Substitutions in a minibinder directed at a YbjN domain-containing protein

The starting design was a 64-residue helical minibinder that lay against a YbjN domain-containing protein from a Caldilineaceae bacterium. Every structure and every effect on binding described here was predicted by computer, and none was measured.

Target sequence: MELAATYPFYAEFSLLRDLILHHASAELEPVTGVTMHYGLPDFRLTWHNIRVIGLHPSPKGVSLLLEFRKFMAHPELYDADAINQFEDACGTLITNKNGLFVLRNVDDVDGEYLETYIAVGMRLHLDYLRRTHPSLA

Starting binder sequence: MTPAERRRARRRRRARAFDILERILERAEANGNERVVTWVFDFLEKVNLENVSIEGLERFLREV

Folding the sequences together gives this model.
């Protein structure tokens, strides 16, 4: 028996991980954590060791962490179409005020909005990181 | 202080608290400290970052 198959939210973890990897730009480095929950590690996508987005397999659901408040504090600095797309997706996903979205069931989310949240959110977060760390860009 | 100034101050406090938590998370991940990793995610799920002690988080970061 695969240990990952016993995790109640394995399908949710796999969906989120696959969307992240599918939309990752070549600049981003996937990192798996050294600690395991139900045979699944924490997973993150980084830019120069700075987290862009991350997954945590928890007992209550899969936590997706994307800190959007930093780039949304100054939306005029970014591509307007990207900001509008992200706002639309964010409004349909119930993230908490800290940028954490917890997925408990693949059927609870509109797949197109989830994909947009991840893809556009990673792009905006990376743009934010380039702007705030110009020596690394 | 005006309402706009208060909103900006809350955003700055939240952003600073998040930055410290992110550093705590990065260190815990690097060290394989599963307990702290889980704690950070639980904390982010439950706590309004406008209300946290920045000094307390900085102290915790030094200990991680």
């Amino acid at each position: 028996m695969e240990l990952a198959a016993t995790y109640p939210f394995y399908a949710e973890f796999s969906l989120l991980r696959d969307l992240i990897l599918h939309h990752a730009s070549a600049e981003l480095e996937p990192v798996t954590g050294v600690t395991m929950h139900y045979g699944l590690p924490d997973f993150r996508l980084t830019w120069h060791n700075i987290r862009v987005i991350g997954l945590h397999p928890s007992p209550k659901g899969v936590s997706l962490l994307l800190e959007f408040r930093k780039f949304m504090a100054h939306p005029e600095l970014y591509d307007a179409d990207a900001i509008n797309q992200f706002e639309d997706a964010c409004g349909t996903l119930i993230t908490n005020k800290n940028g954490l979205f917890v997925l408990r069931n693949v059927d609870d989310v509109d797949g197109e909005y989830l994909e947009t949240y991840i893809a556009v959110g990673m792009r905006l977060h990376l743009d934010y990181l380039r702007r705030t760390h110009p020596s690394l860009a | 202080m005006t309402p706009a100034e208060r909103r900006r101050a809350r955003r700055r406090r939240r952003a600073r608290a998040f930055d410290i938590l992110e550093r705590i998370l990065e260190r815990a991940e690097a060290n394989g400290n599963e307990r702290v990793v889980t704690w950070v995610f639980d904390f982010l799920e439950k706590v309004n970052l406008e209300n946290v002690s920045i000094e307390g988080l900085e102290r915790f970061l030094r200990e991680v």

The binder's first helix rested Phe18 against target Leu65 and Glu67, and Leu25 against target Arg51. Its Asp19 and Glu22 formed salt bridges with target Lys70, as did Glu29 with target Arg44 and Arg51. From the second helix, Phe41 lay against the target's His56, Ser63, Leu65 and Leu100, while Glu34 hydrogen-bonded to target His37. Binder Leu44 and the loop beyond it ran alongside the target loop from Asn96 to Asn98. Each step altered the best binder so far, called the incumbent, and was compared with it.

Step 1. Carrying F18M, the binder was predicted to attach to the target with about equal firmness. Methionine lay against target Leu65 and Glu67 just as phenylalanine had, which suggested that this first-helix position did not need an aromatic ring. The starting design remained the incumbent.

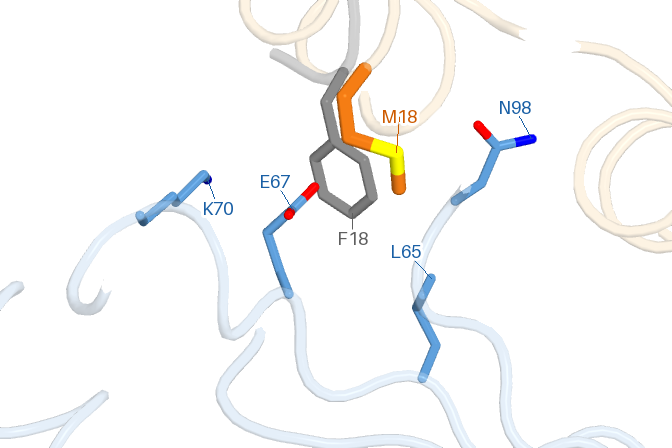
F18M near target Leu65, Glu67, Lys70 and Asn98, with the old side chain gray, the new one orange and target residues blue. In every panel, a dashed line is a polar contact in that particular model; the description keeps to bonds found in a majority of the models.

Step 2. E26A+L44S+E45I made the binder bind far worse in the model, and no reliable placement was found. Glu26 had only grazed the target, but in the second helix Leu44 had covered target Leu65 and Glu45 had touched target Leu100. A small polar serine may have left Leu65 exposed, although the substitutions could not be judged separately.

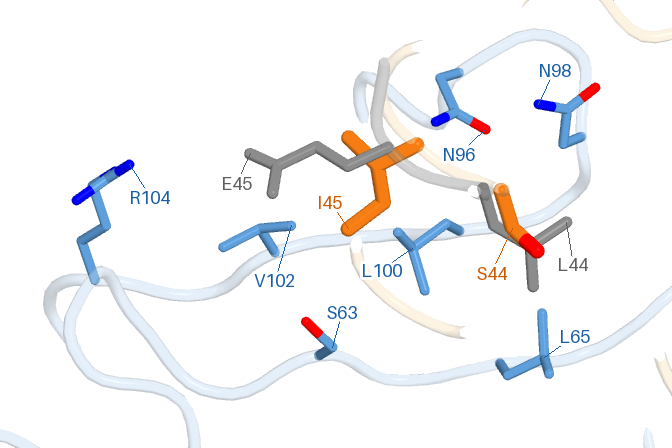
E45I and L44S, laid onto the earlier design's pose, near target Leu65, Asn98, Leu100 and Arg104.

Step 3. The computed effect of A15V+F41M on binding was roughly neutral, and the incumbent stayed. Val15, in the first helix, brushed target Lys70, where alanine had made no lasting contact. Met41 kept phenylalanine's contacts with target His56 and Ser63 but lost Leu65 and Leu100. Gains elsewhere, including a hydrogen bond from binder Arg14 to target Asn98, may have offset the losses.

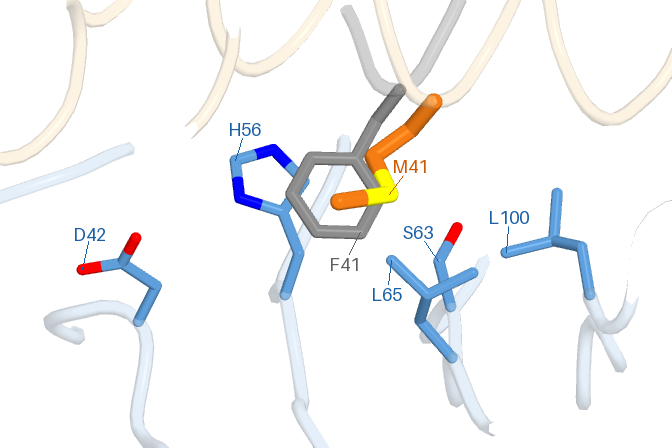
F41M near target His56, Ser63, Leu65 and Leu100.

Step 4. What E29F+L49E produced was weaker predicted binding, with the binder's position left uncertain. Phenylalanine could not form Glu29's salt bridges with target Arg44 and Arg51, and glutamate put a charge where the loop residue Leu49 had leaned on target Asn98. Either could have been responsible.

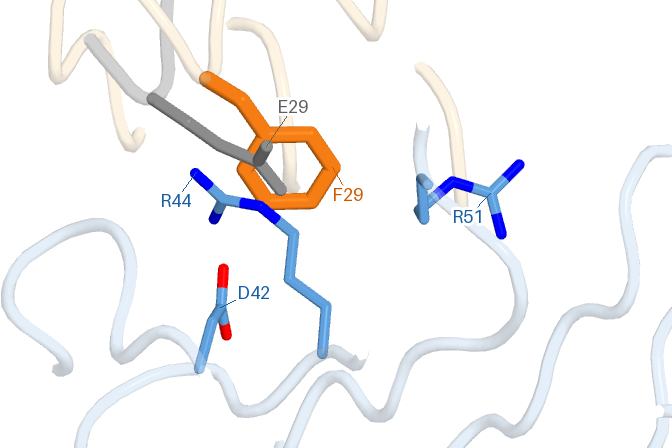
E29F near target Asp42, Arg44 and Arg51.

Step 5. With E34A, the binder was expected to attach more firmly, and this variant became the incumbent. Glu34, in the second helix, had pressed against target Thr35 and hydrogen-bonded to His37, whereas alanine merely skimmed target Val34, Thr35 and Met36. Binder Arg14 also gained a hydrogen bond to target Asn98. Holding a charged side chain against this strand may have cost more than its hydrogen bond repaid.

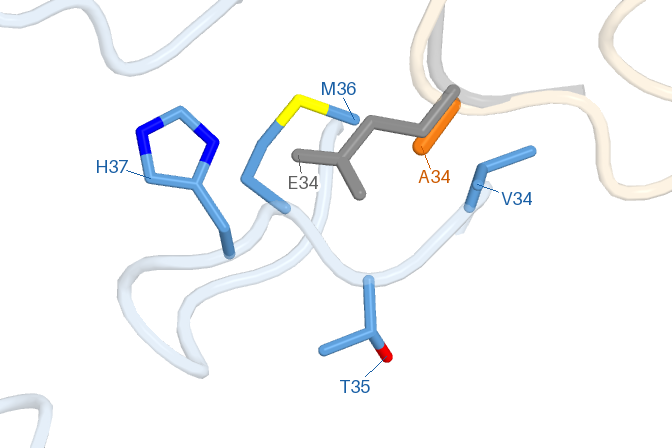
E34A near target Val34, Thr35, Met36 and His37.

Step 6. L25Y+F41N+L49Q was predicted to make binding far worse, and the complex could not be modelled with confidence. Leu25 had met target Arg51, Phe41 the patch around target Leu65, and Leu49 target Asn98. Each replacement brought a polar group to a previously nonpolar side chain, a plausible cost that could not be assigned to any one position.

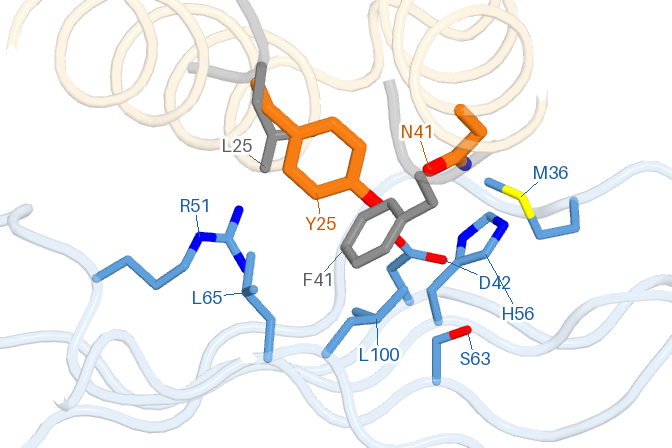
F41N and L25Y, laid onto the earlier design's pose, near target Arg51, His56, Leu65 and Leu100.

Step 7. The modelled effect of L25F+L44K+N48S was strongly negative, again without a trustworthy placement. The substitutions put a bulkier residue beside target Arg51, a charge where leucine had covered target Leu65, and a shorter loop residue beside target Lys97. Lysine seemed poorly suited to its hydrophobic neighbor, but it was not tested alone.

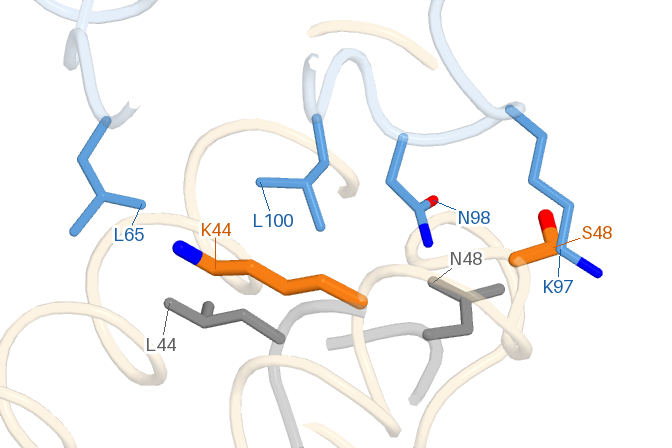
L44K and N48S near target Leu65, Lys97, Asn98 and Leu100.

Step 8. T38S+F41M+L49E produced much weaker computed binding. Position 38, in the second helix, touched the target only lightly before and after. Met41 reached target His56 and Leu65 but not Ser63 or Leu100, and Glu49 lost leucine's contact with target Asn98. Binder Phe18 also left target Leu65 and Glu67 for Asn98. Since methionine had been tolerated in step 3 and L49E had appeared in step 4, suspicion fell on the glutamate, without proof.

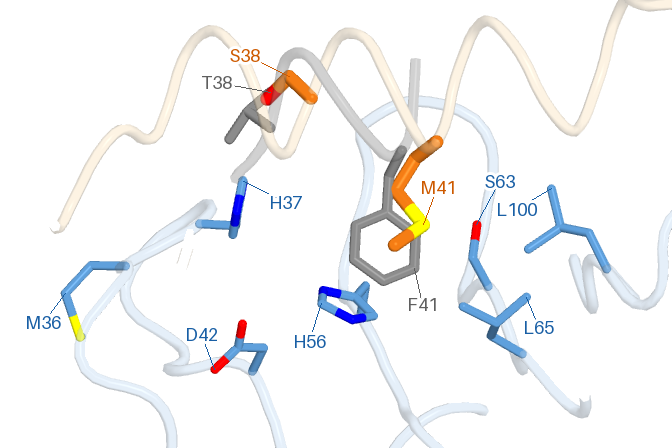
F41M and T38S near target Met36, His37, His56 and Leu65.

Step 9. Carrying F41A, the binder was predicted to attach far less firmly, and it had no dependable position on the target. This substitution isolated the contribution of Phe41. A methyl group could not span the surface formed by target His56, Ser63, Leu65 and Leu100, so the ring appeared to anchor the second helix.

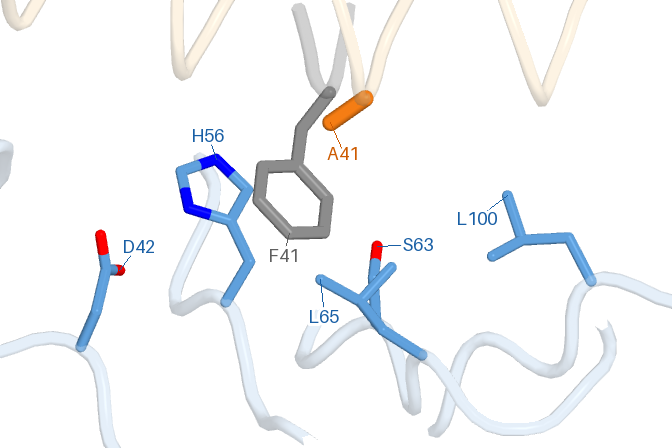
F41A near target His56, Ser63, Leu65 and Leu100.

Step 10. D19F+L25K+V47Y made the modelled binding far worse and left the arrangement of the complex unresolved. Asp19 had been only loosely in touch with target Lys70, while Val47 had bonded to target Asn98 through the backbone. Replacing Leu25 with lysine would have set a positive charge beside target Arg51. Repulsion there was one possible cause, and crowding by the new rings another.

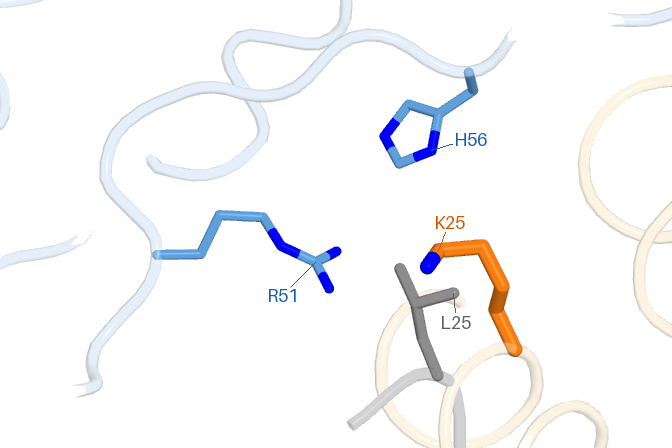
L25K near target Arg51 and His56.

Step 11. The predicted effect of E22D+E26D+E29Y was positive, and all three first-helix substitutions passed into the new incumbent. Asp22 kept the salt bridge to target Lys70 and added one to Arg51, despite lying near Glu67. Asp26 also paired with target Arg51, where glutamate had hardly touched the surface. Glu29 had bridged to the target arginines but sat close to the like-charged Asp42. Tyr29 instead hydrogen-bonded to that aspartate and lay against target Val34 and Arg44. The aspartates seemed to take over the charge pairing while tyrosine relieved a repulsion, though the credit could not be divided.

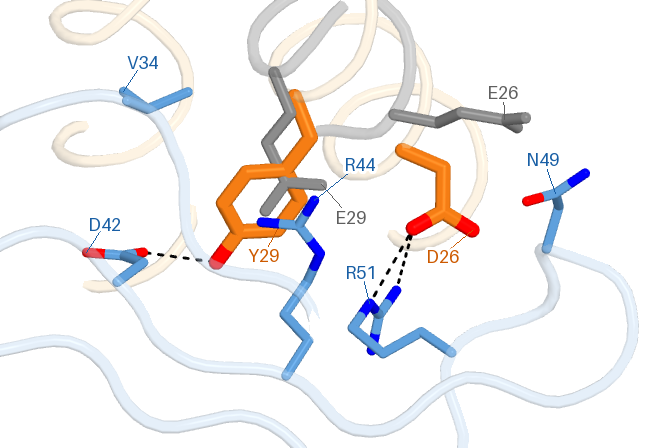
E29Y and E26D near target Val34, Asp42, Arg44 and Arg51.

Step 12. What L44S+E45S+V47H yielded was weaker expected binding. Backbone hydrogen bonds from positions 44 and 47 to target Asn98 survived. However, Ser44 no longer reached target Leu65, and Ser45 lost the salt bridge that Glu45 made with target Arg104 in the incumbent. Binder Leu25 also parted from target Arg51. The backbone bonds apparently could not make up for the missing side-chain contacts.

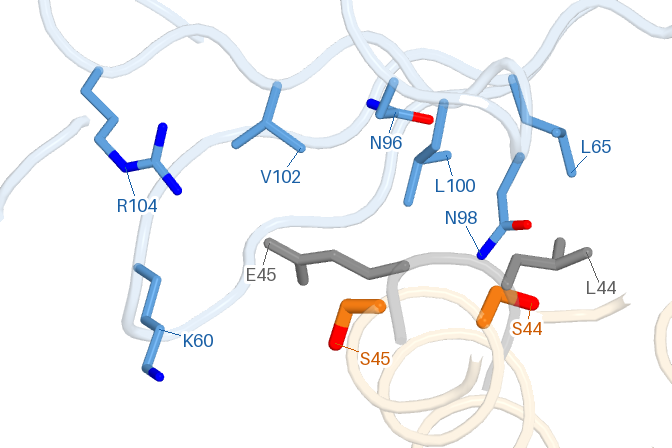
L44S and E45S near target Leu65, Asn98, Leu100 and Arg104.

Step 13. With N51P, the binder was predicted to attach less firmly. Neither asparagine nor proline at this loop position made lasting contact with the target, so the contacts did not explain the result. Proline restricts the backbone and may have disturbed the loop.

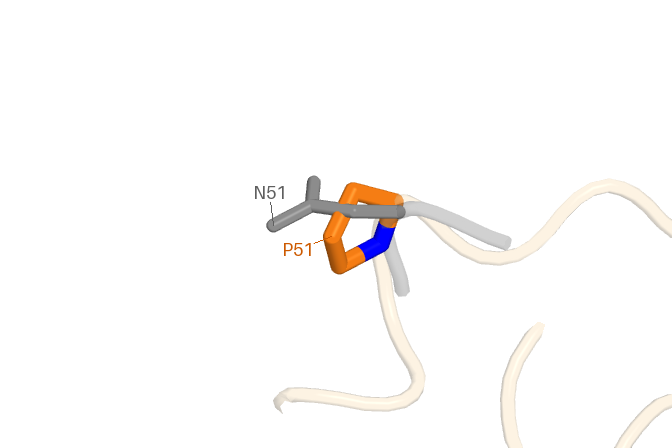
N51P, with no target residue close enough to be drawn.

Step 14. Y29S+L44I+L49F made the binder bind far worse, according to the prediction. Ile44 and Phe49 retained the contacts of the leucines they replaced. Ser29 hydrogen-bonded to the backbone of target Val34 but gave up tyrosine's packing and its bond to target Asp42. Binder Glu45 also lost its salt bridge to target Arg104. The removal of the ring was the most visible change, and perhaps the most costly.

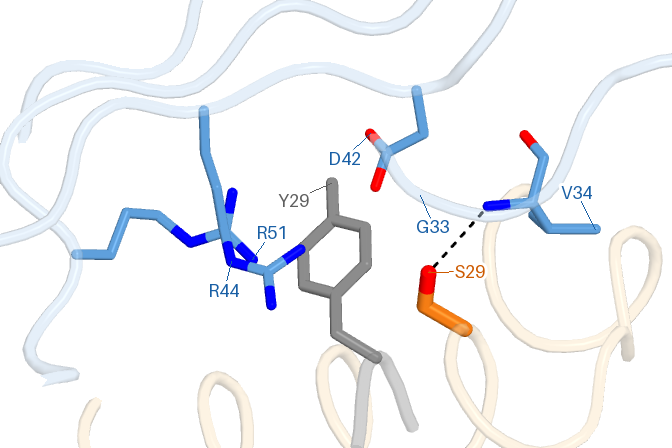
Y29S near target Val34, Asp42, Arg44 and Arg51.

Step 15. The computed effect of F41L+E45A was strongly negative. Leu41 touched only target His56, leaving Ser63, Leu65 and Leu100, and Ala45 could not pair with target Arg104. Hydrophobicity alone seemed insufficient at position 41, although the lost salt bridge may have shared the blame.

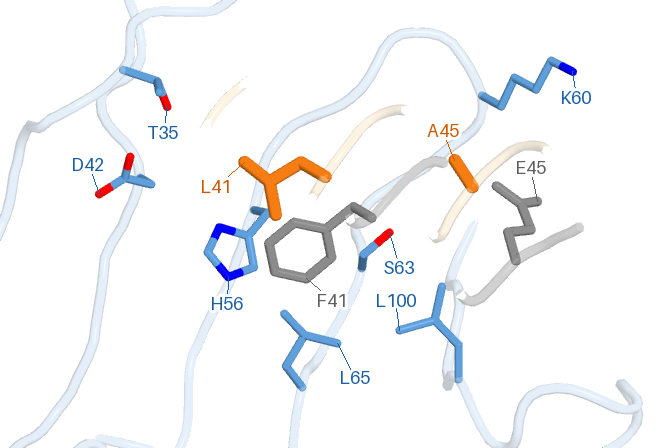
F41L and E45A near target His56, Leu65 and Leu100.

Step 16. R14L+F41I+N48R produced weaker predicted binding, and the binder shifted on the target. Leu14 escaped arginine's proximity to the like-charged target Arg69 but forfeited its hydrogen bond to the backbone of target Lys97. Ile41 reached only target His56 and Leu65, and position 48 remained peripheral. New contacts along the first helix apparently did not repay these losses, or that of the bond between binder Tyr29 and target Asp42.

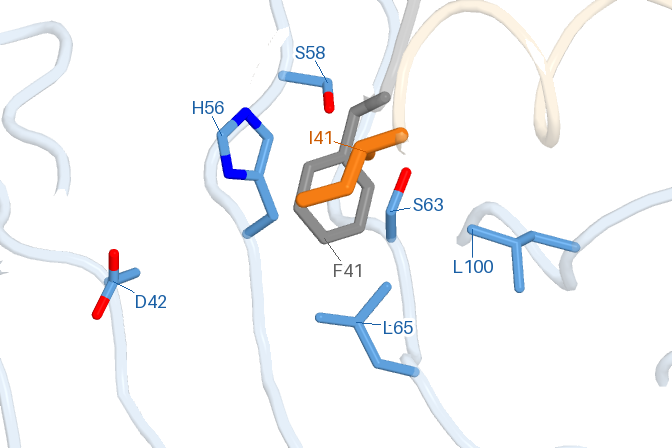
F41I near target His56, Ser63, Leu65 and Leu100.

Step 17. Carrying F18L+F43M, the binder was expected to attach more firmly, and it became the incumbent. Phe18 had rested on target Glu67, whereas Leu18 lay against target Arg69. Position 43, in the second helix, only brushed target Asn98 with either side chain. Binder Arg14 now also leaned on target Lys97, and Asp22 on target Glu67. The smaller leucine may have let the first helix settle more closely, but its effect was not separated from that of Met43.

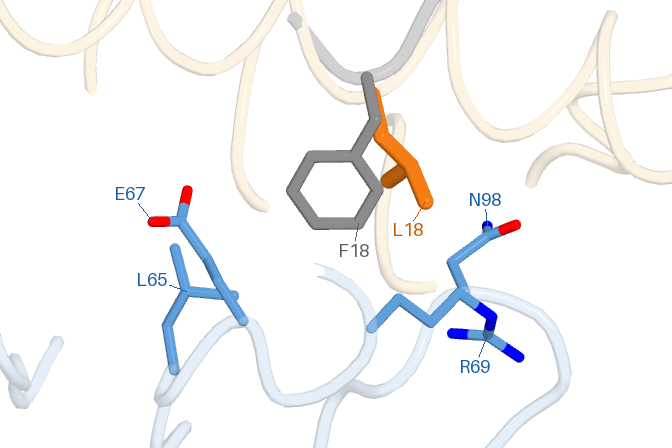
F18L near target Leu65, Glu67, Arg69 and Asn98.

Step 18. E50T made the binder bind about the same in the model, so the incumbent was retained. Neither residue at this loop position engaged the target consistently, which probably explained why the charge could be removed with little consequence.

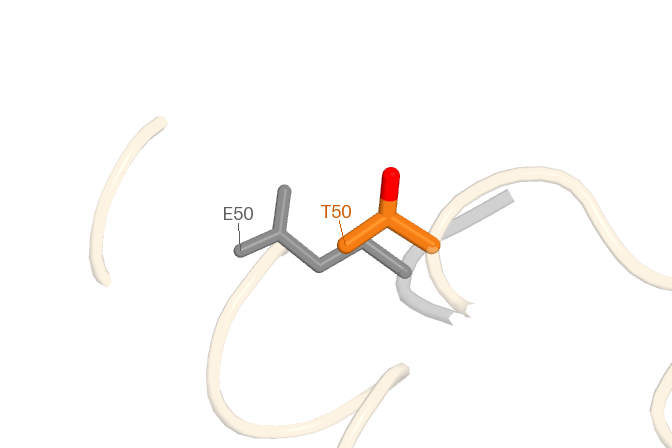
E50T, with no target residue near enough to be shown.

Step 19. The predicted effect of D22W was strongly negative. Tryptophan lay against target Leu65 and Glu67 and hydrogen-bonded to the latter, but aspartate's salt bridges to target Arg51 and Lys70 vanished. Although binder Asp19 picked up Lys70, Leu25, Val37 and Glu45 lost their contacts with target Arg51, Met36 and Arg104, respectively. A small acid evidently suited the space between the positive charges better than a large ring.

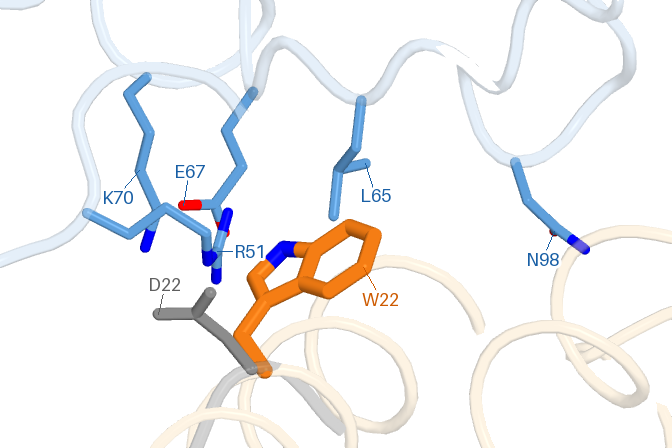
D22W near target Arg51, Leu65, Glu67 and Lys70.

The best design overall was that of step 17, which carried F18L+E22D+E26D+E29Y+E34A+F43M. It was predicted to bind far better than the starting design, and its interface was modelled with confidence.

Final binder sequence: MTPAERRRARRRRRARALDILDRILDRAYANGNARVVTWVFDMLEKVNLENVSIEGLERFLREV

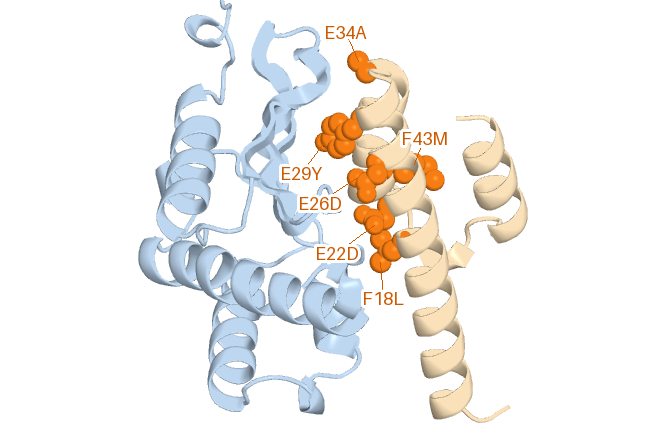
The whole final complex, with the target pale blue, the binder pale orange and the side chains that differ from the start as orange spheres.

Against this target, the predictions favored a phenylalanine at binder position 41 to span target His56, Ser63, Leu65 and Leu100, supported by a hydrophobic residue such as Leu44. Along the first helix, they favored short acids at 22 and 26 to meet target Arg51 and Lys70, leucines at 18 and 25, and a tyrosine at 29 able to lie against target Arg44 and bond to Asp42. A small side chain was preferred at 34. The best design also paired Glu45 with target Arg104 and held the target's Asn96 to Asn98 loop through Arg14, Leu49 and backbone bonds at 44 and 47.

The predictions most clearly disfavored alanine at 41, tryptophan at 22, proline at 51 and a return to glutamate at 34. Aliphatic replacements at 41 covered less of the target, and only methionine was ever tolerated. Polar or charged residues at 25, 44 and 49 also appeared best avoided, although that evidence came only from combined substitutions.